A proline just past the end of a strand marked the binding site on this target, V-type ATP synthase subunit F from a Cloacimonadota bacterium. The binding effects and structures described here were all predicted, and none came from measurement.

Target sequence: MRGKIAAIGEQDIIEPLKMVGVDIYPVTQTNVKEILLSIVNKGYSVVLIGEDSIEGIEELFLKLSLKPMPSIIPIPGKGKSKGFAYKRLREIIKKAVGTDILKEEQ

Starting minibinder, 89 residues: MSEEEKEKLKAEWKQVVNMAALALAKKKVKYLDKLSKEMGGSEEYKEKAIAHNAKIQAYVQMMDQAADNGEYDKVDKLMDKALKEIGKE

Structure prediction before any mutation:
């Protein structure tokens, strides 16, 4: 899986992933948008993104989530889980397939 | 348990969730390779890829919320379920 998975987020959240072959991209709130846009063109299949880093760029996250690749997967940050990062994606999926994936899992 | 100890345990379980998300990401790589070969470039490819990603996102969110609530048994159960469901593809 080397070179197929990237992670972006605060350094202390993503640093442990480096040990297992994930390419890490530490970001701040001021550069996360630029870095995310640059790495989606690098041929990654999956981009893990710290949930705290999605704050303030939710529209970009949702736009990229409408593409089949790379898959953008939010991961736990330092803060409380909000689930806001994929609310809109849930509505799109519900409209397309007629069911709420989270409802099925509860 | 002190509040300090509870926060440390939660942080450790958040790392468990991060590793689970990585395991699911590895299964996603395989799924995308398979899907691309079977129906690459179609609207069906796009729909299936997006739905599969949404399922992974939902599992990771539920595990994160469980860890927030100190429900670590639930994190384990969700992880097992996710690995089975996502791995079937």
């Amino acid at each position: 899986m080397r070179g197929k998975i990237a992670a972006i987020g605060e350094q202390d959240i993503i640093e442990p992933l480096k040990m297992v072959g994930v390419d890490i991209y530490p970001v701040t709130q001021t550069n996360v948008k630029e870095i995310l846009l640059s790495i989606v063109n690098k041929g990654y299949s999956v981009v893990l993104i710290g949930e705290d880093s999605i704050e303030g760029i939710e529209e970009l996250f949702l736009k990229l989530s409408l593409k089949p690749m790379p898959s953008i997967i939010p991961i736990p940050g330092k803060g409380k889980s909000k689930g806001f990062a994929y609310k809109r994606l849930r509505e799109i999926i519900k409209k397309a397939v007629g069911t709420d994936i989270l409802k099925e899992e509860q | 348990m002190s509040e300090e100890e509870k926060e440390k345990l939660k942080a450790e379980w958040k790392q468990v969730v991060n590793m689970a998300a990585l395991a699911l990401a590895k299964k996603k790589v395989k799924y995308l390779d398979k899907l691309s070969k079977e129906m690459g470039g179609s609207e069906e490819y796009k729909e299936k890829a997006i739905a599969h990603n949404a399922k992974i996102q939902a599992y990771v969110q539920m595990m994160d919320q469980a860890a927030d609530n100190g429900e670590y048994d639930k994190v384990d159960k969700l992880m097992d379920k996710a690995l089975k469901e996502i791995g079937k593809e």

The binder's first two helices met the target on either side of that proline, P76, and lay along the strand leading to it. Each design was built from and compared with the best one so far, called the reference.

## Design 1

V17R/D64L/D68W replaced three binder residues. V17 and D64 had rested on target P76, with D64 also near the like-charged E51. D64 and D68 had touched S81, and D68 had also met K80 and hydrogen-bonded to the S81 backbone. The changes greatly weakened predicted binding. No reliable pose emerged, leaving the cause unresolved.

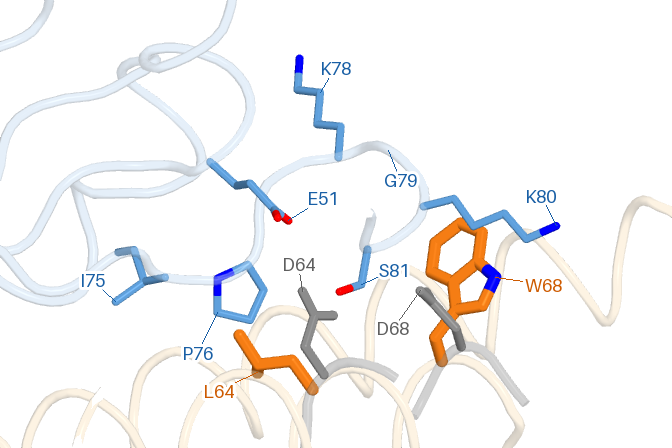
D64L/D68W laid onto the earlier pose near target E51, P76 and S81, with old side chains gray, new ones orange and target residues blue. Each close-up shows one of several predicted models, with close polar atoms joined by dashes; the discussion ignores those that don't recur across predictions.

## Design 2

In L32K/M39F/Q61D, L32 had touched target S45, Q61 had met G83 and Y86, and M39 had no lasting partner. The modelled variant bound less favorably than the reference. K32 reached target M69, F39 stayed free and D61 only grazed Y86. No single change could be blamed.

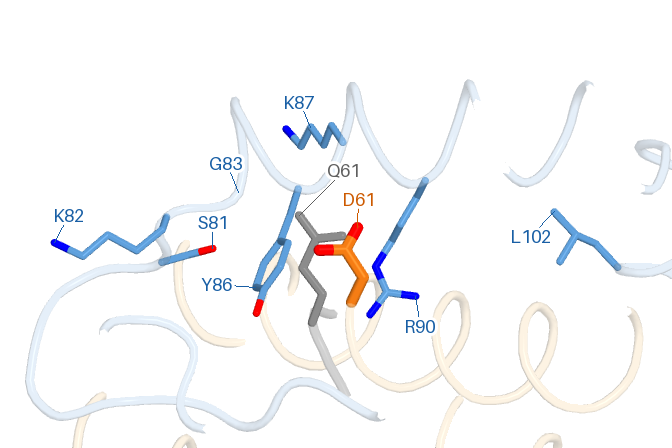
Q61D near target G83 and Y86.

## Design 3

K6R altered a first-helix residue with no steady target contact. It was expected to raise affinity and became the reference. R6 made no steady contact either, although binder M19 now met target L17. The contacts offered no direct explanation.

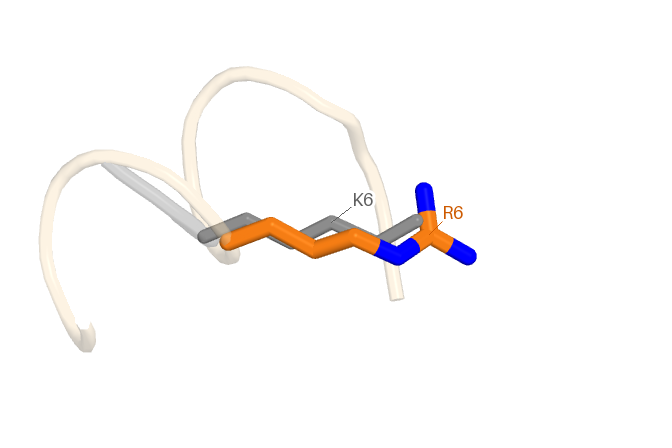
K6R, with no target residue close enough to draw.

## Design 4

A25L/K28L/Q65R changed two residues that had lain against target V46, with K28 also touching S71, while Q65 had brushed S81. The complex was predicted to be much less stable. L25 reached V46, L48 and I73, but L28 only skimmed S71, and R65 skimmed S81 and E105. Binder V29 left target K4 and I5, so added bulk may have displaced the helix.

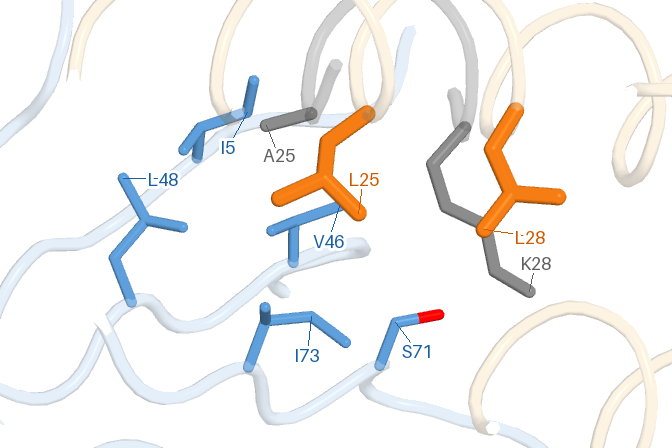
A25L/K28L beside target V46, L48, S71 and I73.

## Design 5

V29I enlarged a valine seated against target M1, K4 and I5. It strongly disfavored binding in the model. I29 kept I5 but otherwise moved to G3, S45 and V46, while binder K28 lost V46 and K30 lost M1. The extra carbon may have disturbed neighboring packing in this reference.

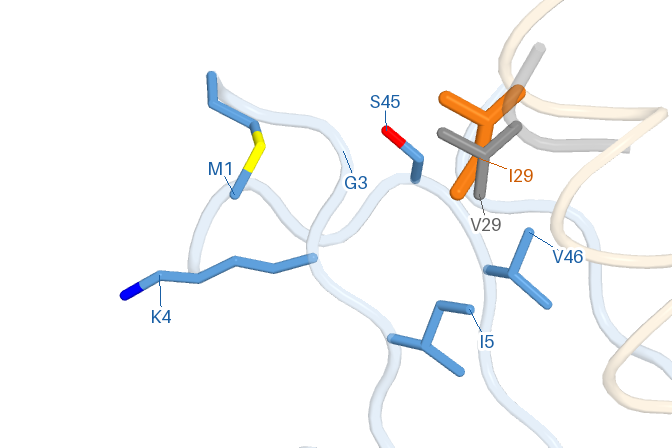
V29I among target M1, K4, I5, S45 and V46.

## Design 6

M19F replaced a methionine that had leaned on target L17. Its predicted effect was a large drop in binding. F19 covered P16, L17 and V20, but binder L22 lost L17, K28 lost V46 and V29 lost M1. In this setting, the rigid ring perhaps cost more along the helix than it gained locally.

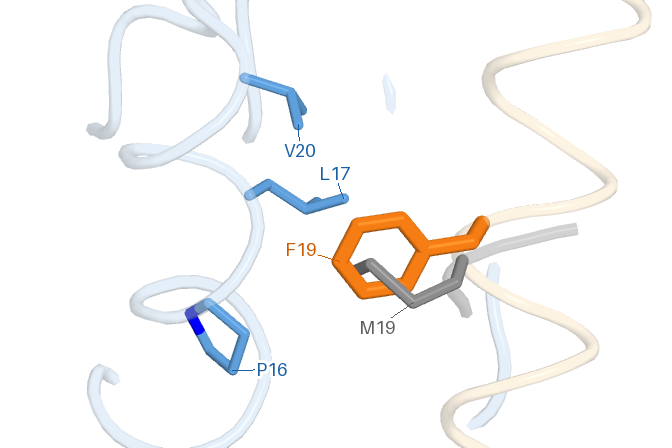
M19F beside target P16, L17 and V20.

## Design 7

K28H changed the lysine lying against target V46 and S71. Predicted binding improved, and this design became the reference. H28 kept V46 and hydrogen-bonded to S71, while binder L22 gained I5 and Q57 gained I73. A compact polar ring plausibly suited a spot shared by a nonpolar valine and a serine hydroxyl.

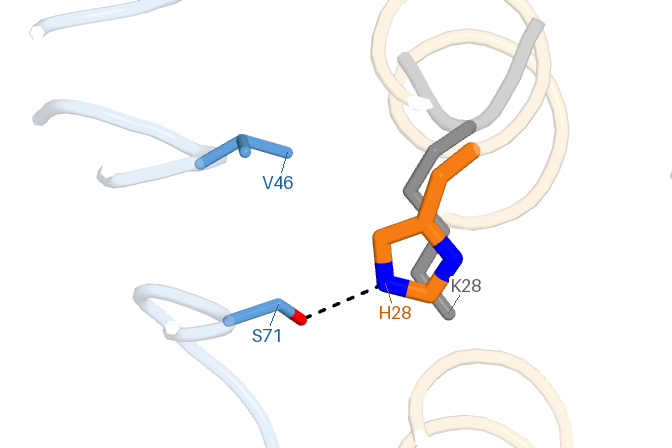
K28H beside target V46 and S71.

## Design 8

M19F/V29I/Q61E came next. M19 had grazed target L17, V29 had touched M1, K4, I5 and S45, and Q61 had met Y86. In simulation, the variant bound about as well as the reference, which was retained. F19 again covered P16, L17 and V20, I29 met I5, S45 and V46, and E61 kept Y86. Two previously costly changes were thus tolerated together, but whether H28, E61 or their pairing was responsible remained unclear.

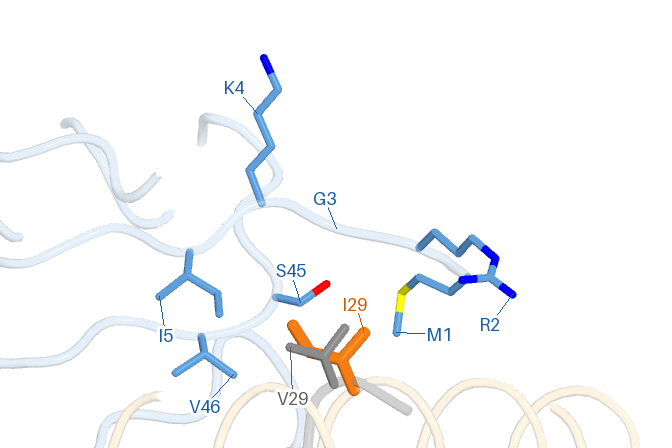
V29I near target I5, S45 and V46.

## Design 9

In A25L/V29K/K55E, A25 had faced target V46, V29 had occupied the patch around I5, and K55 had touched I101. The changes were expected to lower affinity sharply. No dependable pose was found. Crowding at position 25 or a charge against the I5 patch could have contributed, but neither was isolated.

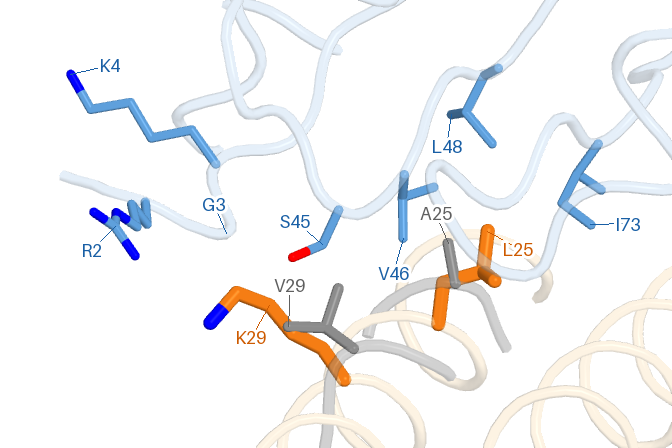
V29K/A25L near target K4, S45, V46 and L48.

## Design 10

L32R replaced a leucine loosely adjoining target S45, P68 and S71. The complex was predicted to be about as stable as before, so the reference stood. R32 hydrogen-bonded to S45, S71 and the backbones of S45 and P68, and touched M69. Binder K26 and V29 lost target M1, which may have offset those bonds.

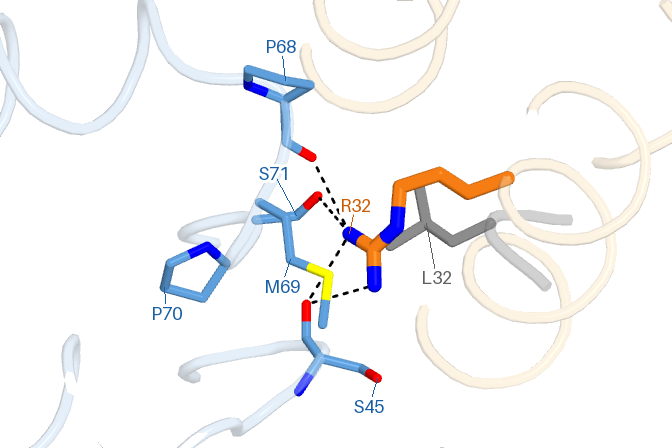
L32R among target S45, P68, M69 and S71.

## Design 11

In N18H/V60I/L78E, N18 had rested on target I75, V60 had brushed P74 and P76, and L78 had no steady contact. The combination favored binding in the model and became the reference. The pose shifted, with H18 packing against I13, I75 and P76 and hydrogen-bonding to the P76 backbone. I60 touched only lightly and E78 stayed free. Histidine's mix of ring surface and polar nitrogens offered a plausible explanation, but it was never tested alone.

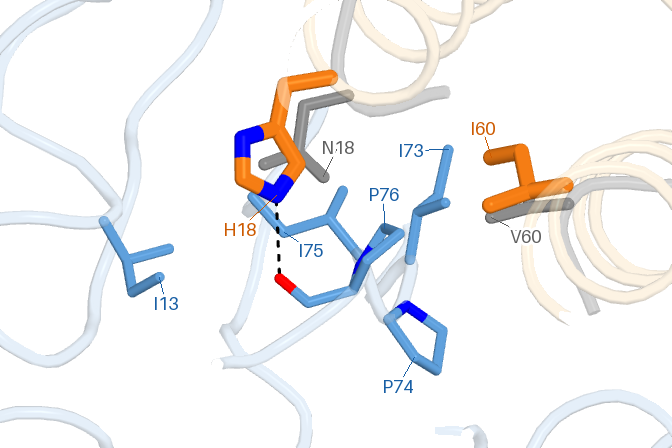
N18H/V60I near target I13, I75 and P76.

## Design 12

Q61S shortened a glutamine that had touched target G83, A85 and Y86 and hydrogen-bonded to the Y86 backbone. Predicted engagement was comparable to the reference, which was kept. In a shifted pose, S61 retained only packing against Y86, suggesting that the hydrogen bond was dispensable.

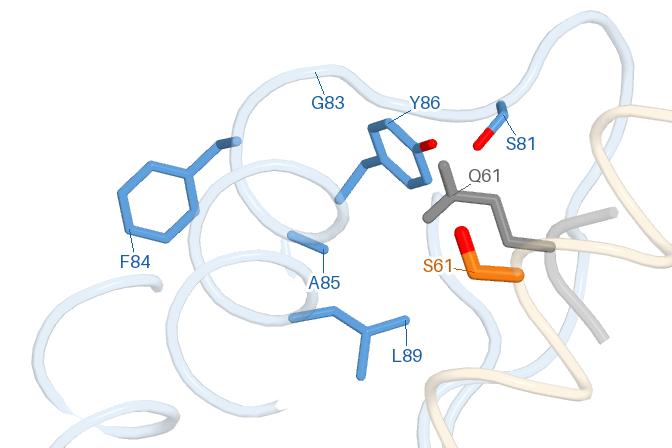
Q61S near target G83, A85 and Y86.

## Design 13

A21I enlarged an alanine that had lightly touched target I75. It weakened predicted binding. I21 reached I75 and P76, but the pose moved, binder V17 lost P76, and H18 lost I13 and I75. The branched side chain seemed to compete with its neighbors for the same surface.

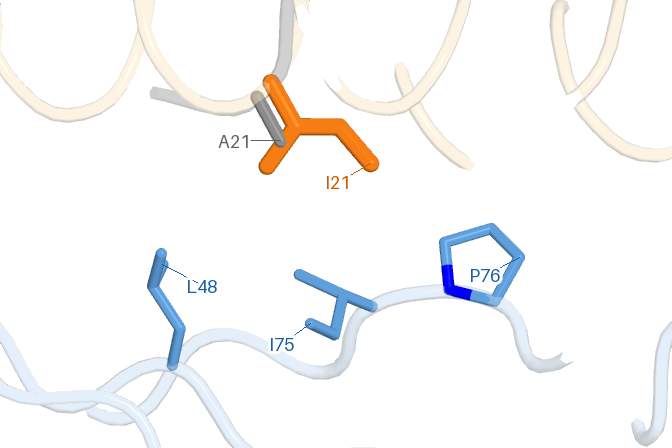
A21I beside target L48, I75 and P76.

## Design 14

Q61N altered the glutamine beside target G83, A85 and Y86. The modelled variant bound about as favorably as the reference and was not carried forward. As the pose shifted, N61 hydrogen-bonded to S81 and binder A58 met Y86. This region apparently allowed more than one polar arrangement.

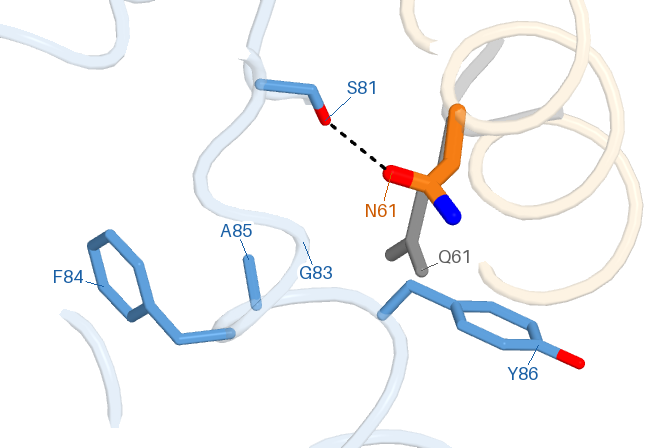
Q61N near target S81 and Y86.

## Design 15

In M19K/H28L/I50S, M19 had touched target L17, H28 had hydrogen-bonded to S71, and I50 had rested on L66 and K67. Affinity was expected to fall substantially. The pose shifted, K19 lost steady contact, L28 met V46 without the S71 bond, and S50 barely reached L66, R88 and I92. Each change removed an interaction, so any of them might have mattered.

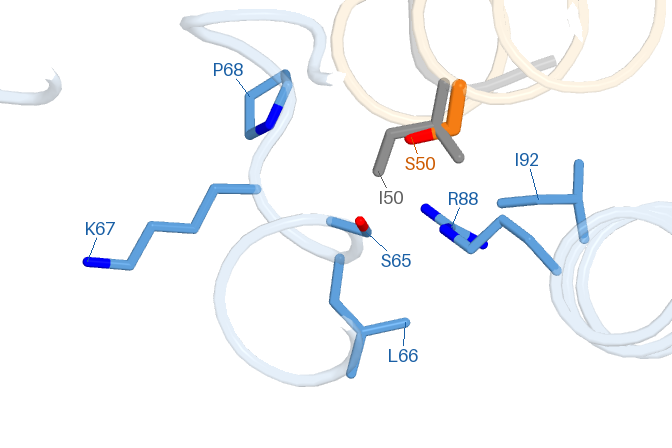
I50S near target L66, K67, R88 and I92.

## Design 16

In V29L/Q61I/Q65N, V29 had packed around target I5, Q61 had bonded to the Y86 backbone, and Q65 had brushed S81. The complex was predicted to be less stable. In a shifted pose, L29 added V46, I61 met Y86 and L89, and N65 hydrogen-bonded to S81, while binder K26 lost M1 and L32 lost S45. The contacts did not single out a cause.

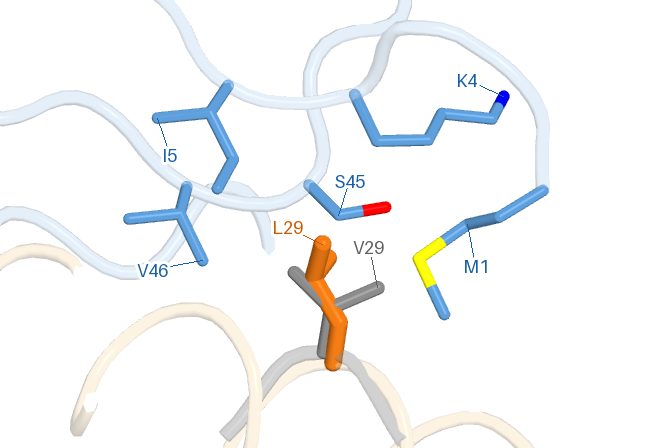
V29L among target M1, K4, I5, S45 and V46.

## Design 17

L32N changed the leucine touching target S45. Its computed influence on binding was roughly neutral, and the reference stayed. The pose shifted and N32 hydrogen-bonded to the P68 backbone. As with arginine, new polar bonding here seemed to bring no net benefit.

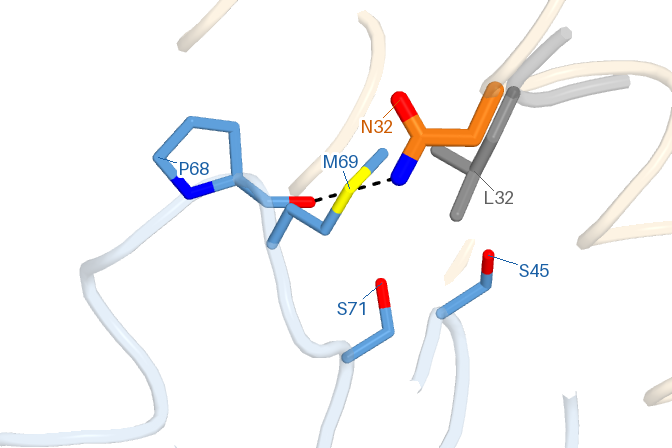
L32N near target S45, P68, M69 and S71.

## What the predictions favored

The best design overall was design 11, carrying K6R/N18H/K28H/V60I/L78E, and it was predicted to bind far better than the start.

Final sequence: MSEEEREKLKAEWKQVVHMAALALAKKHVKYLDKLSKEMGGSEEYKEKAIAHNAKIQAYIQMMDQAADNGEYDKVDKEMDKALKEIGKE

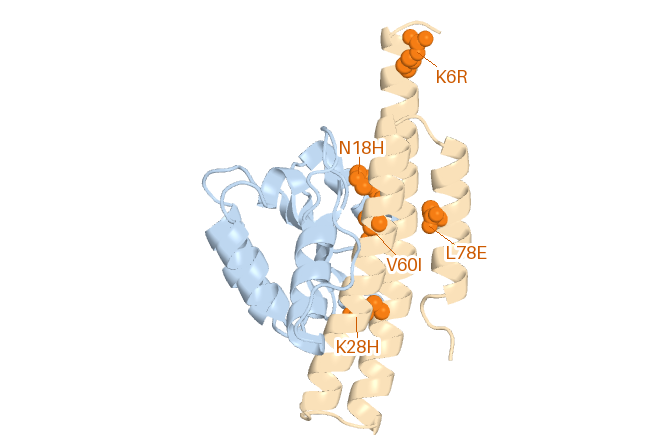
The final complex, with the target pale blue, the binder pale orange and changed side chains as orange spheres.

The predictions favored a binder that wrapped the target's S71–P76 stretch. Binder K14, V17, H18 and D64 surrounded P76, I56 covered I73, and the amides of N53 and Q57 bonded to the I72 backbone. Nonpolar M19, L22 and V29 covered the surface from target L17 to I5, while Y45 and I50 met the L66–P68 region. Most of these residues were never varied alone, so their importance was inferred from the structure.

The clearest side-chain preference was histidine at binder position 28, facing target S71. Histidine at 18 belonged to a favorable combination, and arginine at 6 helped for unexplained reasons. Position 32 accepted leucine, arginine or asparagine, and position 61 accepted glutamine, serine or asparagine.

The predictions argued against added bulk at binder position 21 and, less certainly, at 25. Enlarging 19 or 29 was risky and depended on the rest of the sequence. On this target, extra contacts from one side chain often came at its neighbors' expense.